A binder for this site on Protein MIX23, from Patellogastropoda, has to settle against a surface that is largely polar. Lysines, arginines, glutamines and asparagines line its helices, with hydrophobic side chains scattered among them. Such groups are already comfortable in water, so a binder must offer partners that repay the cost of displacing it.

The target sequence: MRLMDDRIIYALNTSIPTESFTNKVNPATECEKLYREMLKEHESRQVVIKKCITEVSQKVNALKDQRAKDEDDMTVYKNLRKEQKMLHLMQNELNVEEVLKDRSYRTFDEKCRRVYTIPKLNV

The starting design, an 89-residue minibinder: SSLARRDALIDEMYQQLNRAQIEADTPEAYEAVKEADGFADRLLDAETPEESKKVARELEAKRDEIRGKMNEKMHPYFDEFVRVFKELA

All structures here were computed, and every verdict on binding is a prediction drawn from a modeled interface, not a measurement.

At the start, the binder's first helix ran along the target. Its Asp7 and Asp11 formed salt bridges with the target's Arg67 and Lys64, and its Tyr14 lay against the target's Gln84, Lys85 and His88. From the second helix, binder Asp37 and Asp41 both paired with target Lys85. A script chose the edits, all in the binder, and each candidate was compared with the reference, the best design up to that point.

Taken together, I10L+D11P+D37G+D41L appeared to strongly disfavor binding in the prediction. The candidate had no reliable pose. It gave up the acids that had paired with the target's Lys64 and Lys85, and it put proline and glycine, both poor helix formers, into helices. Either change could have been responsible.

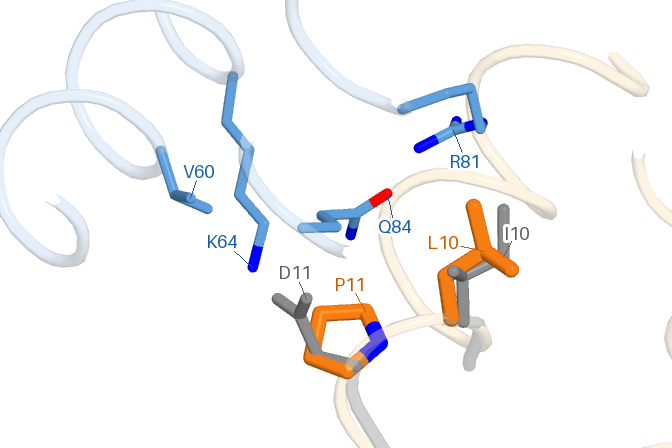
D11P and I10L, overlaid on the reference pose near target Lys64 and Gln84, with old side chains gray, new ones orange and target residues blue. Each close-up shows one of several predicted models, with close polar atoms joined by dashes; the text follows the consensus of the predictions, so the two can differ.

In terms of predicted binding, D7Q+I10M+I22V+D41S was a large step backward from the reference. Again no dependable complex emerged. Glutamine and serine could not reproduce the salt bridges to target Arg67 and Lys85, while the other edits reshaped side chains touching target Gln84 and Asn95. Their effects could not be separated.

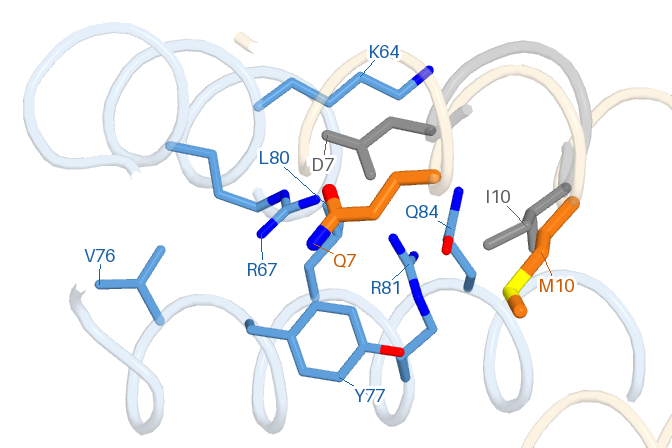
D7Q and I10M, overlaid on the reference pose near target Arg67, Leu80 and Gln84.

A8D+D11E+Q21H was predicted to be strongly affinity-enhancing. Binder Ala8 had made no lasting contact, whereas Asp8 formed a salt bridge with target Lys64. The longer Glu11 kept its predecessor's bonds to target Lys64 and Gln84 and also packed against that glutamine, which binder Ile10 no longer touched. Binder His21 retained the hydrogen bond to target Asn95 and added packing there. Extra negative charge beside a lysine and a closer fit were both plausible contributors, though binder Arg6 now sat near the like charge of target Arg81. This candidate became the reference.

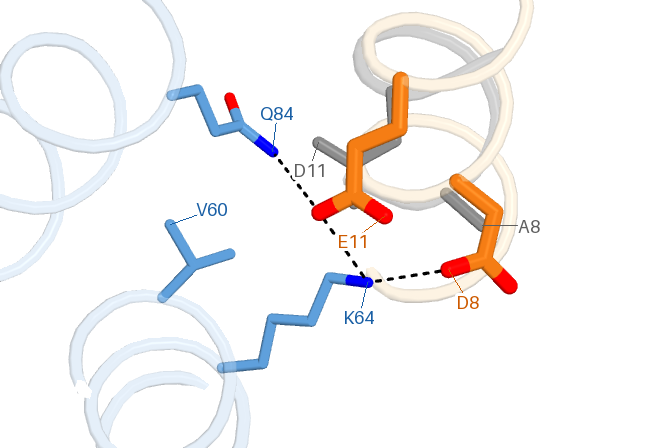
D11E and A8D beside target Val60, Lys64 and Gln84.

On this prediction, R6Y+L17V+D37V would make binding weaker. Tyr6 relieved the clash of charges with target Arg81 but only grazed target Tyr77, and Val17 lost a faint contact with target His88. Binder Asp37, which in this reference hydrogen-bonded to target His88 and Asn92, became a valine with no steady partner. The pose shifted, and binder Asp7 traded target Arg81 for Lys64. The missing hydrogen bonds may have outweighed any relief of repulsion.

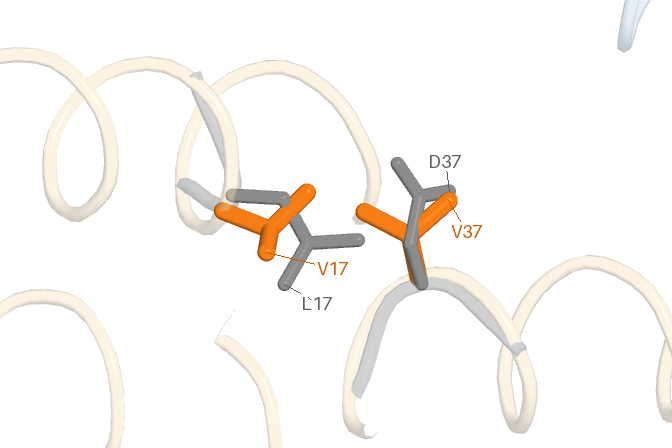
D37V and L17V, with the reference overlaid on the candidate's pose and no target residue near enough to draw.

As a set, D7E+D8E+I10L+Y14I appeared to weigh heavily against predicted binding. No convincing pose was found, even though every charge was preserved. Longer acids may have fitted poorly against the target's Lys64, Arg67 and Arg81, or isoleucine may have been unable to cover the patch beneath the ring of binder Tyr14.

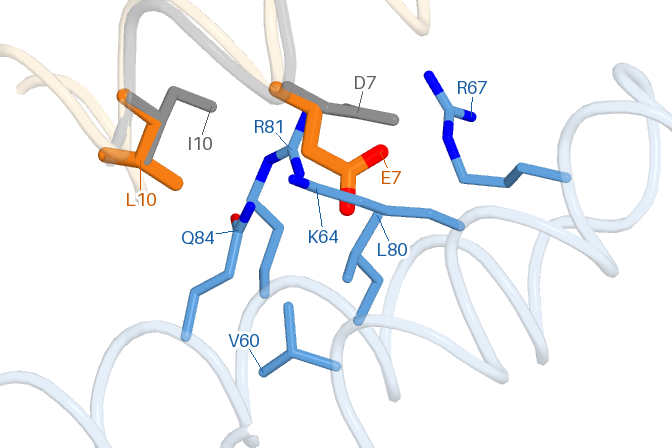
D7E and I10L, overlaid on the reference pose near target Arg67, Arg81 and Gln84.

For modeled binding, L3Y+E11T+Y14I+L17M fell far behind the reference. Its placement on the target was uncertain. Threonine removed the salt bridge to target Lys64, the ring at binder position 14 was again missing, and a bulkier residue replaced binder Leu3 beside target Arg67 and Glu71.

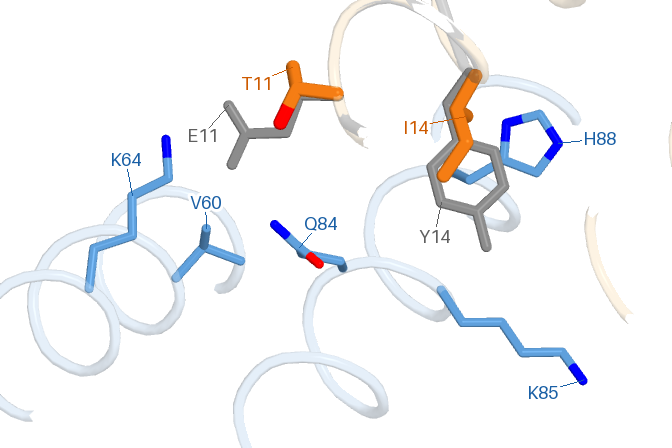
E11T and Y14I, overlaid on the reference pose near target Lys64, Lys85 and His88.

The prediction classed D7E+H21E+I22V as sharply affinity-reducing. This candidate also lacked a trustworthy pose. Binder Asp7 had fitted among the target's Arg67, Leu80, Arg81 and Gln84, where an extra methylene might have been hard to accommodate. The other edits, however, both altered residues facing target Asn95, so the cause stayed open.

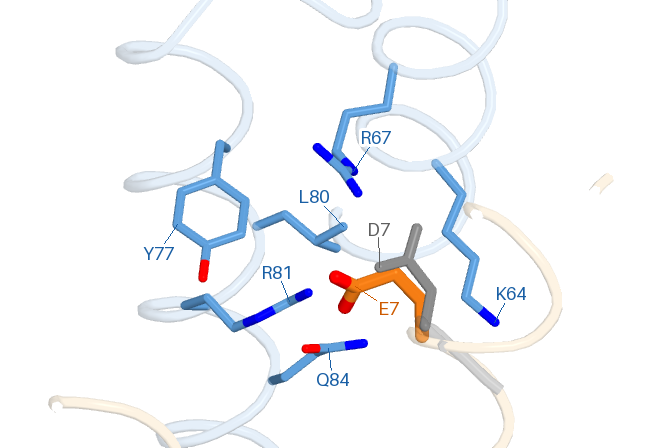
D7E, overlaid on the reference pose near target Arg67, Leu80 and Arg81.

L3R+I10L+H21M was expected to make binding much weaker. The modeled binder found no settled position. Arginine brought positive charge to where binder Leu3 had packed on target Arg67, methionine gave up histidine's hydrogen bond to target Asn95, and Leu10 changed the shape presented to target Arg81.

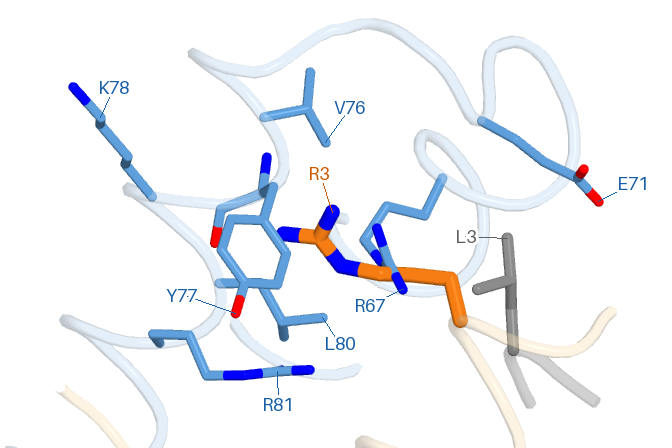
L3R, overlaid on the reference pose near target Arg67, Glu71 and Tyr77.

In combination, D7K+I10A+E11A+H21Y appeared highly unfavorable for computed binding. With no reliable pose, the likeliest reading was electrostatic. A lysine replaced the acid that had bridged the target's Arg67 and Arg81, and alanine removed a partner of target Lys64.

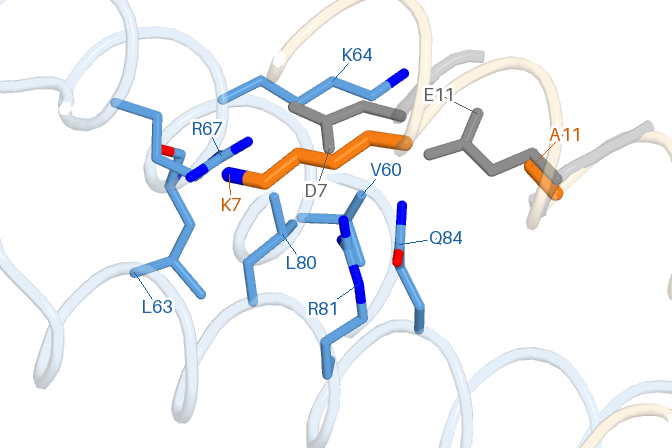
D7K and E11A, overlaid on the reference pose near target Lys64, Arg67 and Arg81.

In predicted binding, Y14S was a major setback relative to the reference. This edit alone was enough to leave the pose undefined. Tyrosine had spread across the target's Gln84, Lys85 and His88. Serine kept a hydroxyl but had neither the reach nor the flat surface, suggesting that the ring's packing helped seat the helix.

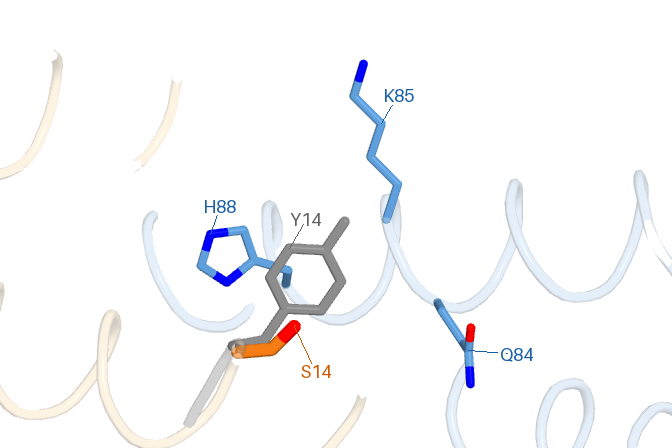
Y14S, overlaid on the reference pose near target Gln84, Lys85 and His88.

V84L ranked as affinity-enhancing in the prediction. Binder position 84, in the fourth helix, made no steady target contact as either valine or leucine. Elsewhere, binder Leu44 gained packing on target Arg81 and Lys85, and binder Asp45 paired with that lysine, while binder Tyr14 lost touch with target Gln84. The larger side chain may have adjusted how the binder's helices sat together, but no direct contact explained the gain. V84L was carried into the reference.

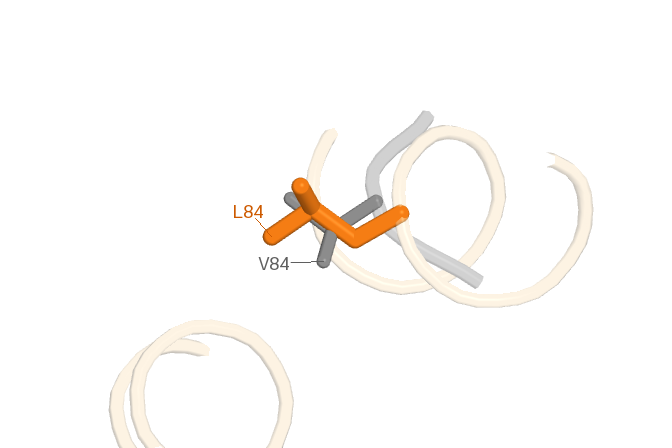
V84L in the binder, with no target residue near enough to draw.

By the same kind of prediction, D7V+E11P+D45P+E47F would weaken binding greatly. No credible pose remained. The edits stripped away acids facing the target's Lys64, Arg67, Arg81 and Lys85. They also placed prolines in both contacting helices, where a residue without a backbone NH would tend to disrupt the fold.

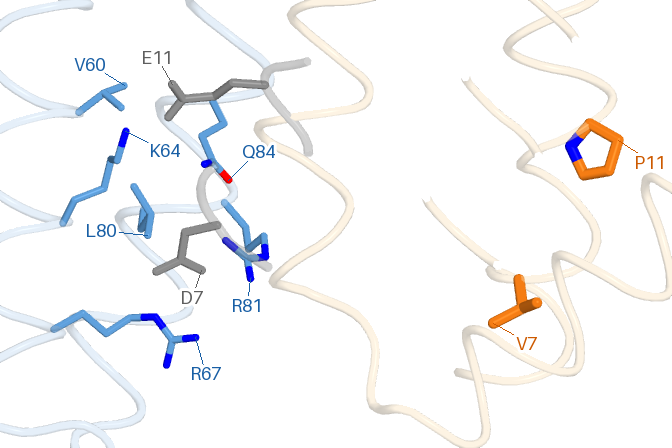
D7V and E11P, overlaid on the reference pose near target Lys64, Arg67 and Arg81.

Taken as a whole, D7N+I10V+I22K+F85V appeared to favor binding in the model. Binder Asn7 gave up aspartate's salt bridges, yet kept the packing on target Leu80 and the backbone hydrogen bond with target Gln84, and it added packing on target Tyr77. Binder Val10 still rested on target Arg81, Lys22 only brushed target Asn95, and Val85 made no steady contact.

Nearby contacts rearranged. Binder Ser1 hydrogen-bonded to the backbone of target Glu71, and binder Leu3 moved from that residue to target Asp72. Binder Asp8 lost target Lys64, and binder Glu11 lost its hydrogen bond to target Gln84. No single edit could be credited, but charge at binder position 7 was evidently dispensable in this setting. All four edits entered the reference.

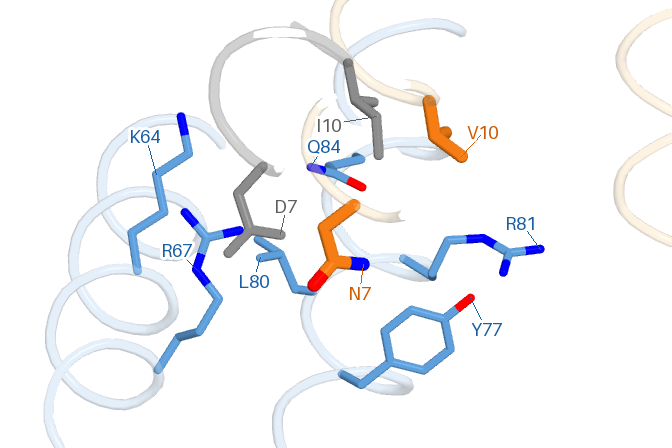
D7N and I10V beside target Tyr77, Leu80, Arg81 and Gln84.

In terms of expected binding, N7E+D8R+D37R landed far below the reference. The pose could not be resolved with confidence. Binder Asp8 had by now paired with target Arg67, so arginine there would have turned attraction into repulsion. The candidate also lengthened binder position 7 and replaced the acid that bonded to target His88 and Asn92.

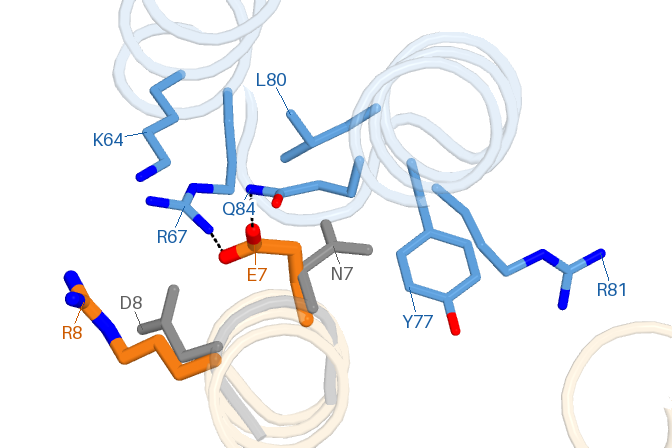
N7E and D8R beside target Lys64, Arg67 and Gln84.

L3M was classed as strongly affinity-reducing by the calculation. Binder Leu3 had nestled against the target's Asp72, Met74 and Tyr77, and with methionine no dependable pose was obtained. Both residues are hydrophobic and similar in size, so leucine's branched, less flexible shape may have mattered, although the contacts did not fully explain so large a drop.

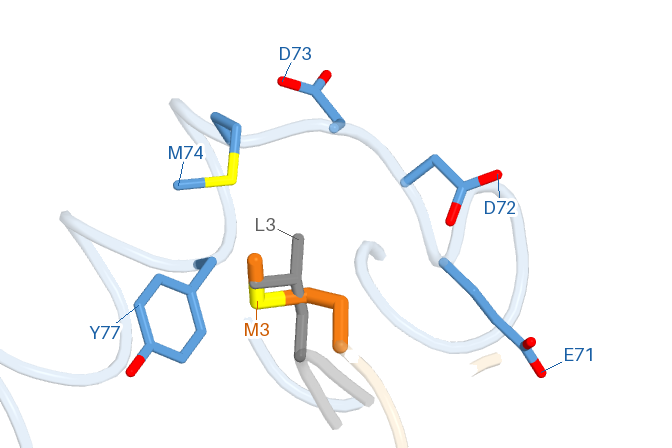
L3M beside target Asp72, Met74 and Tyr77.

On this prediction, D37T would leave binding far weaker. Aspartate had hydrogen-bonded to target His88 and Asn92 and packed on the histidine, which threonine merely skimmed. Binder Val10 and Tyr14 also lost their packing on target Arg81 and Gln84, respectively. The carboxylate seemed to brace the wider interface in a way that a short, neutral hydroxyl side chain could not.

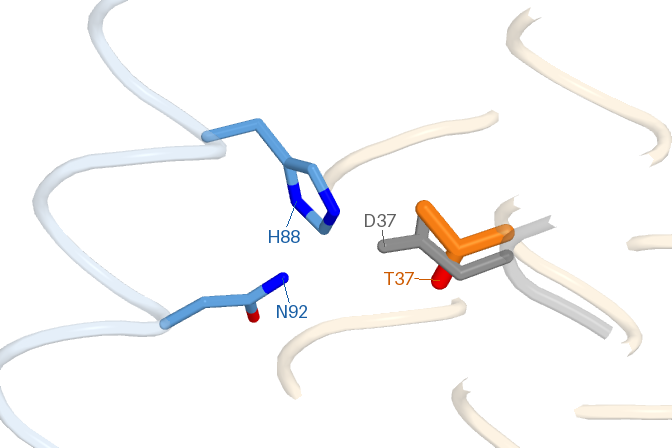
D37T beside target His88 and Asn92.

Together, L3A+H21M+Y30R+R57K appeared to greatly disfavor modeled binding. No well-defined pose was found. Alanine removed most of binder Leu3's packing surface, and the rings that had touched target Asn95 and Val99 were both replaced. Binder position 57 had made no steady contact.

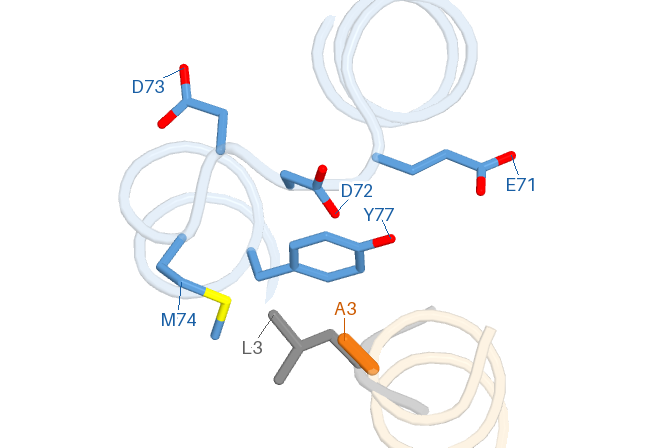
L3A beside target Asp72, Met74 and Tyr77.

The best design overall therefore carried D7N+A8D+I10V+D11E+Q21H+I22K+V84L+F85V. Its modeled interface was confident, and its predicted binding was far better than that of the starting design.

Its sequence: SSLARRNDLVEEMYQQLNRAHKEADTPEAYEAVKEADGFADRLLDAETPEESKKVARELEAKRDEIRGKMNEKMHPYFDEFVRLVKELA

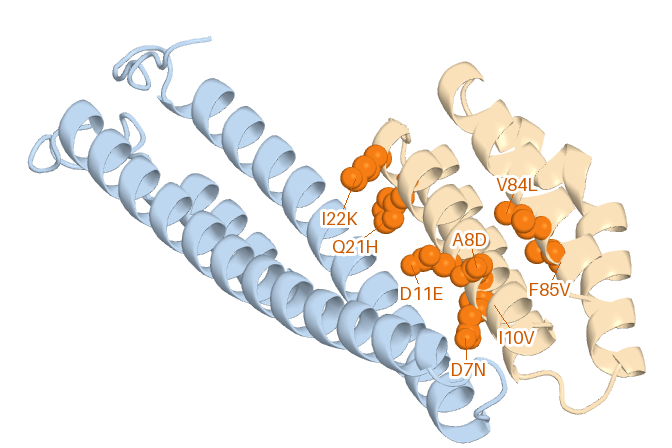
The final complex, with the target pale blue, the binder pale orange and side chains that differ from the start shown as orange spheres.

For this target, the predictions favored an intact helix combining shaped packing with well-placed acids, supported by a second helix. The firmest evidence came from single edits. On the binder, position 3 preferred leucine against the target's Met74 and Tyr77, position 14 preferred a broad tyrosine ring over the target's Gln84, Lys85 and His88, and position 37 preferred aspartate for bonding to the target's His88 and Asn92. Away from the interface, leucine at binder position 84 helped indirectly.

Combined edits gave softer support for acids at binder positions 8 and 11, facing target Arg67 and Lys64, for a short polar residue such as asparagine or aspartate at position 7, and for histidine at position 21 against target Asn95. The same grouped evidence argued against prolines in the contacting helices, positive charge at positions 7 and 8, and longer side chains at position 7. Even mild-looking substitutions deserved caution, since methionine at position 3 and threonine at position 37 each carried a large predicted cost.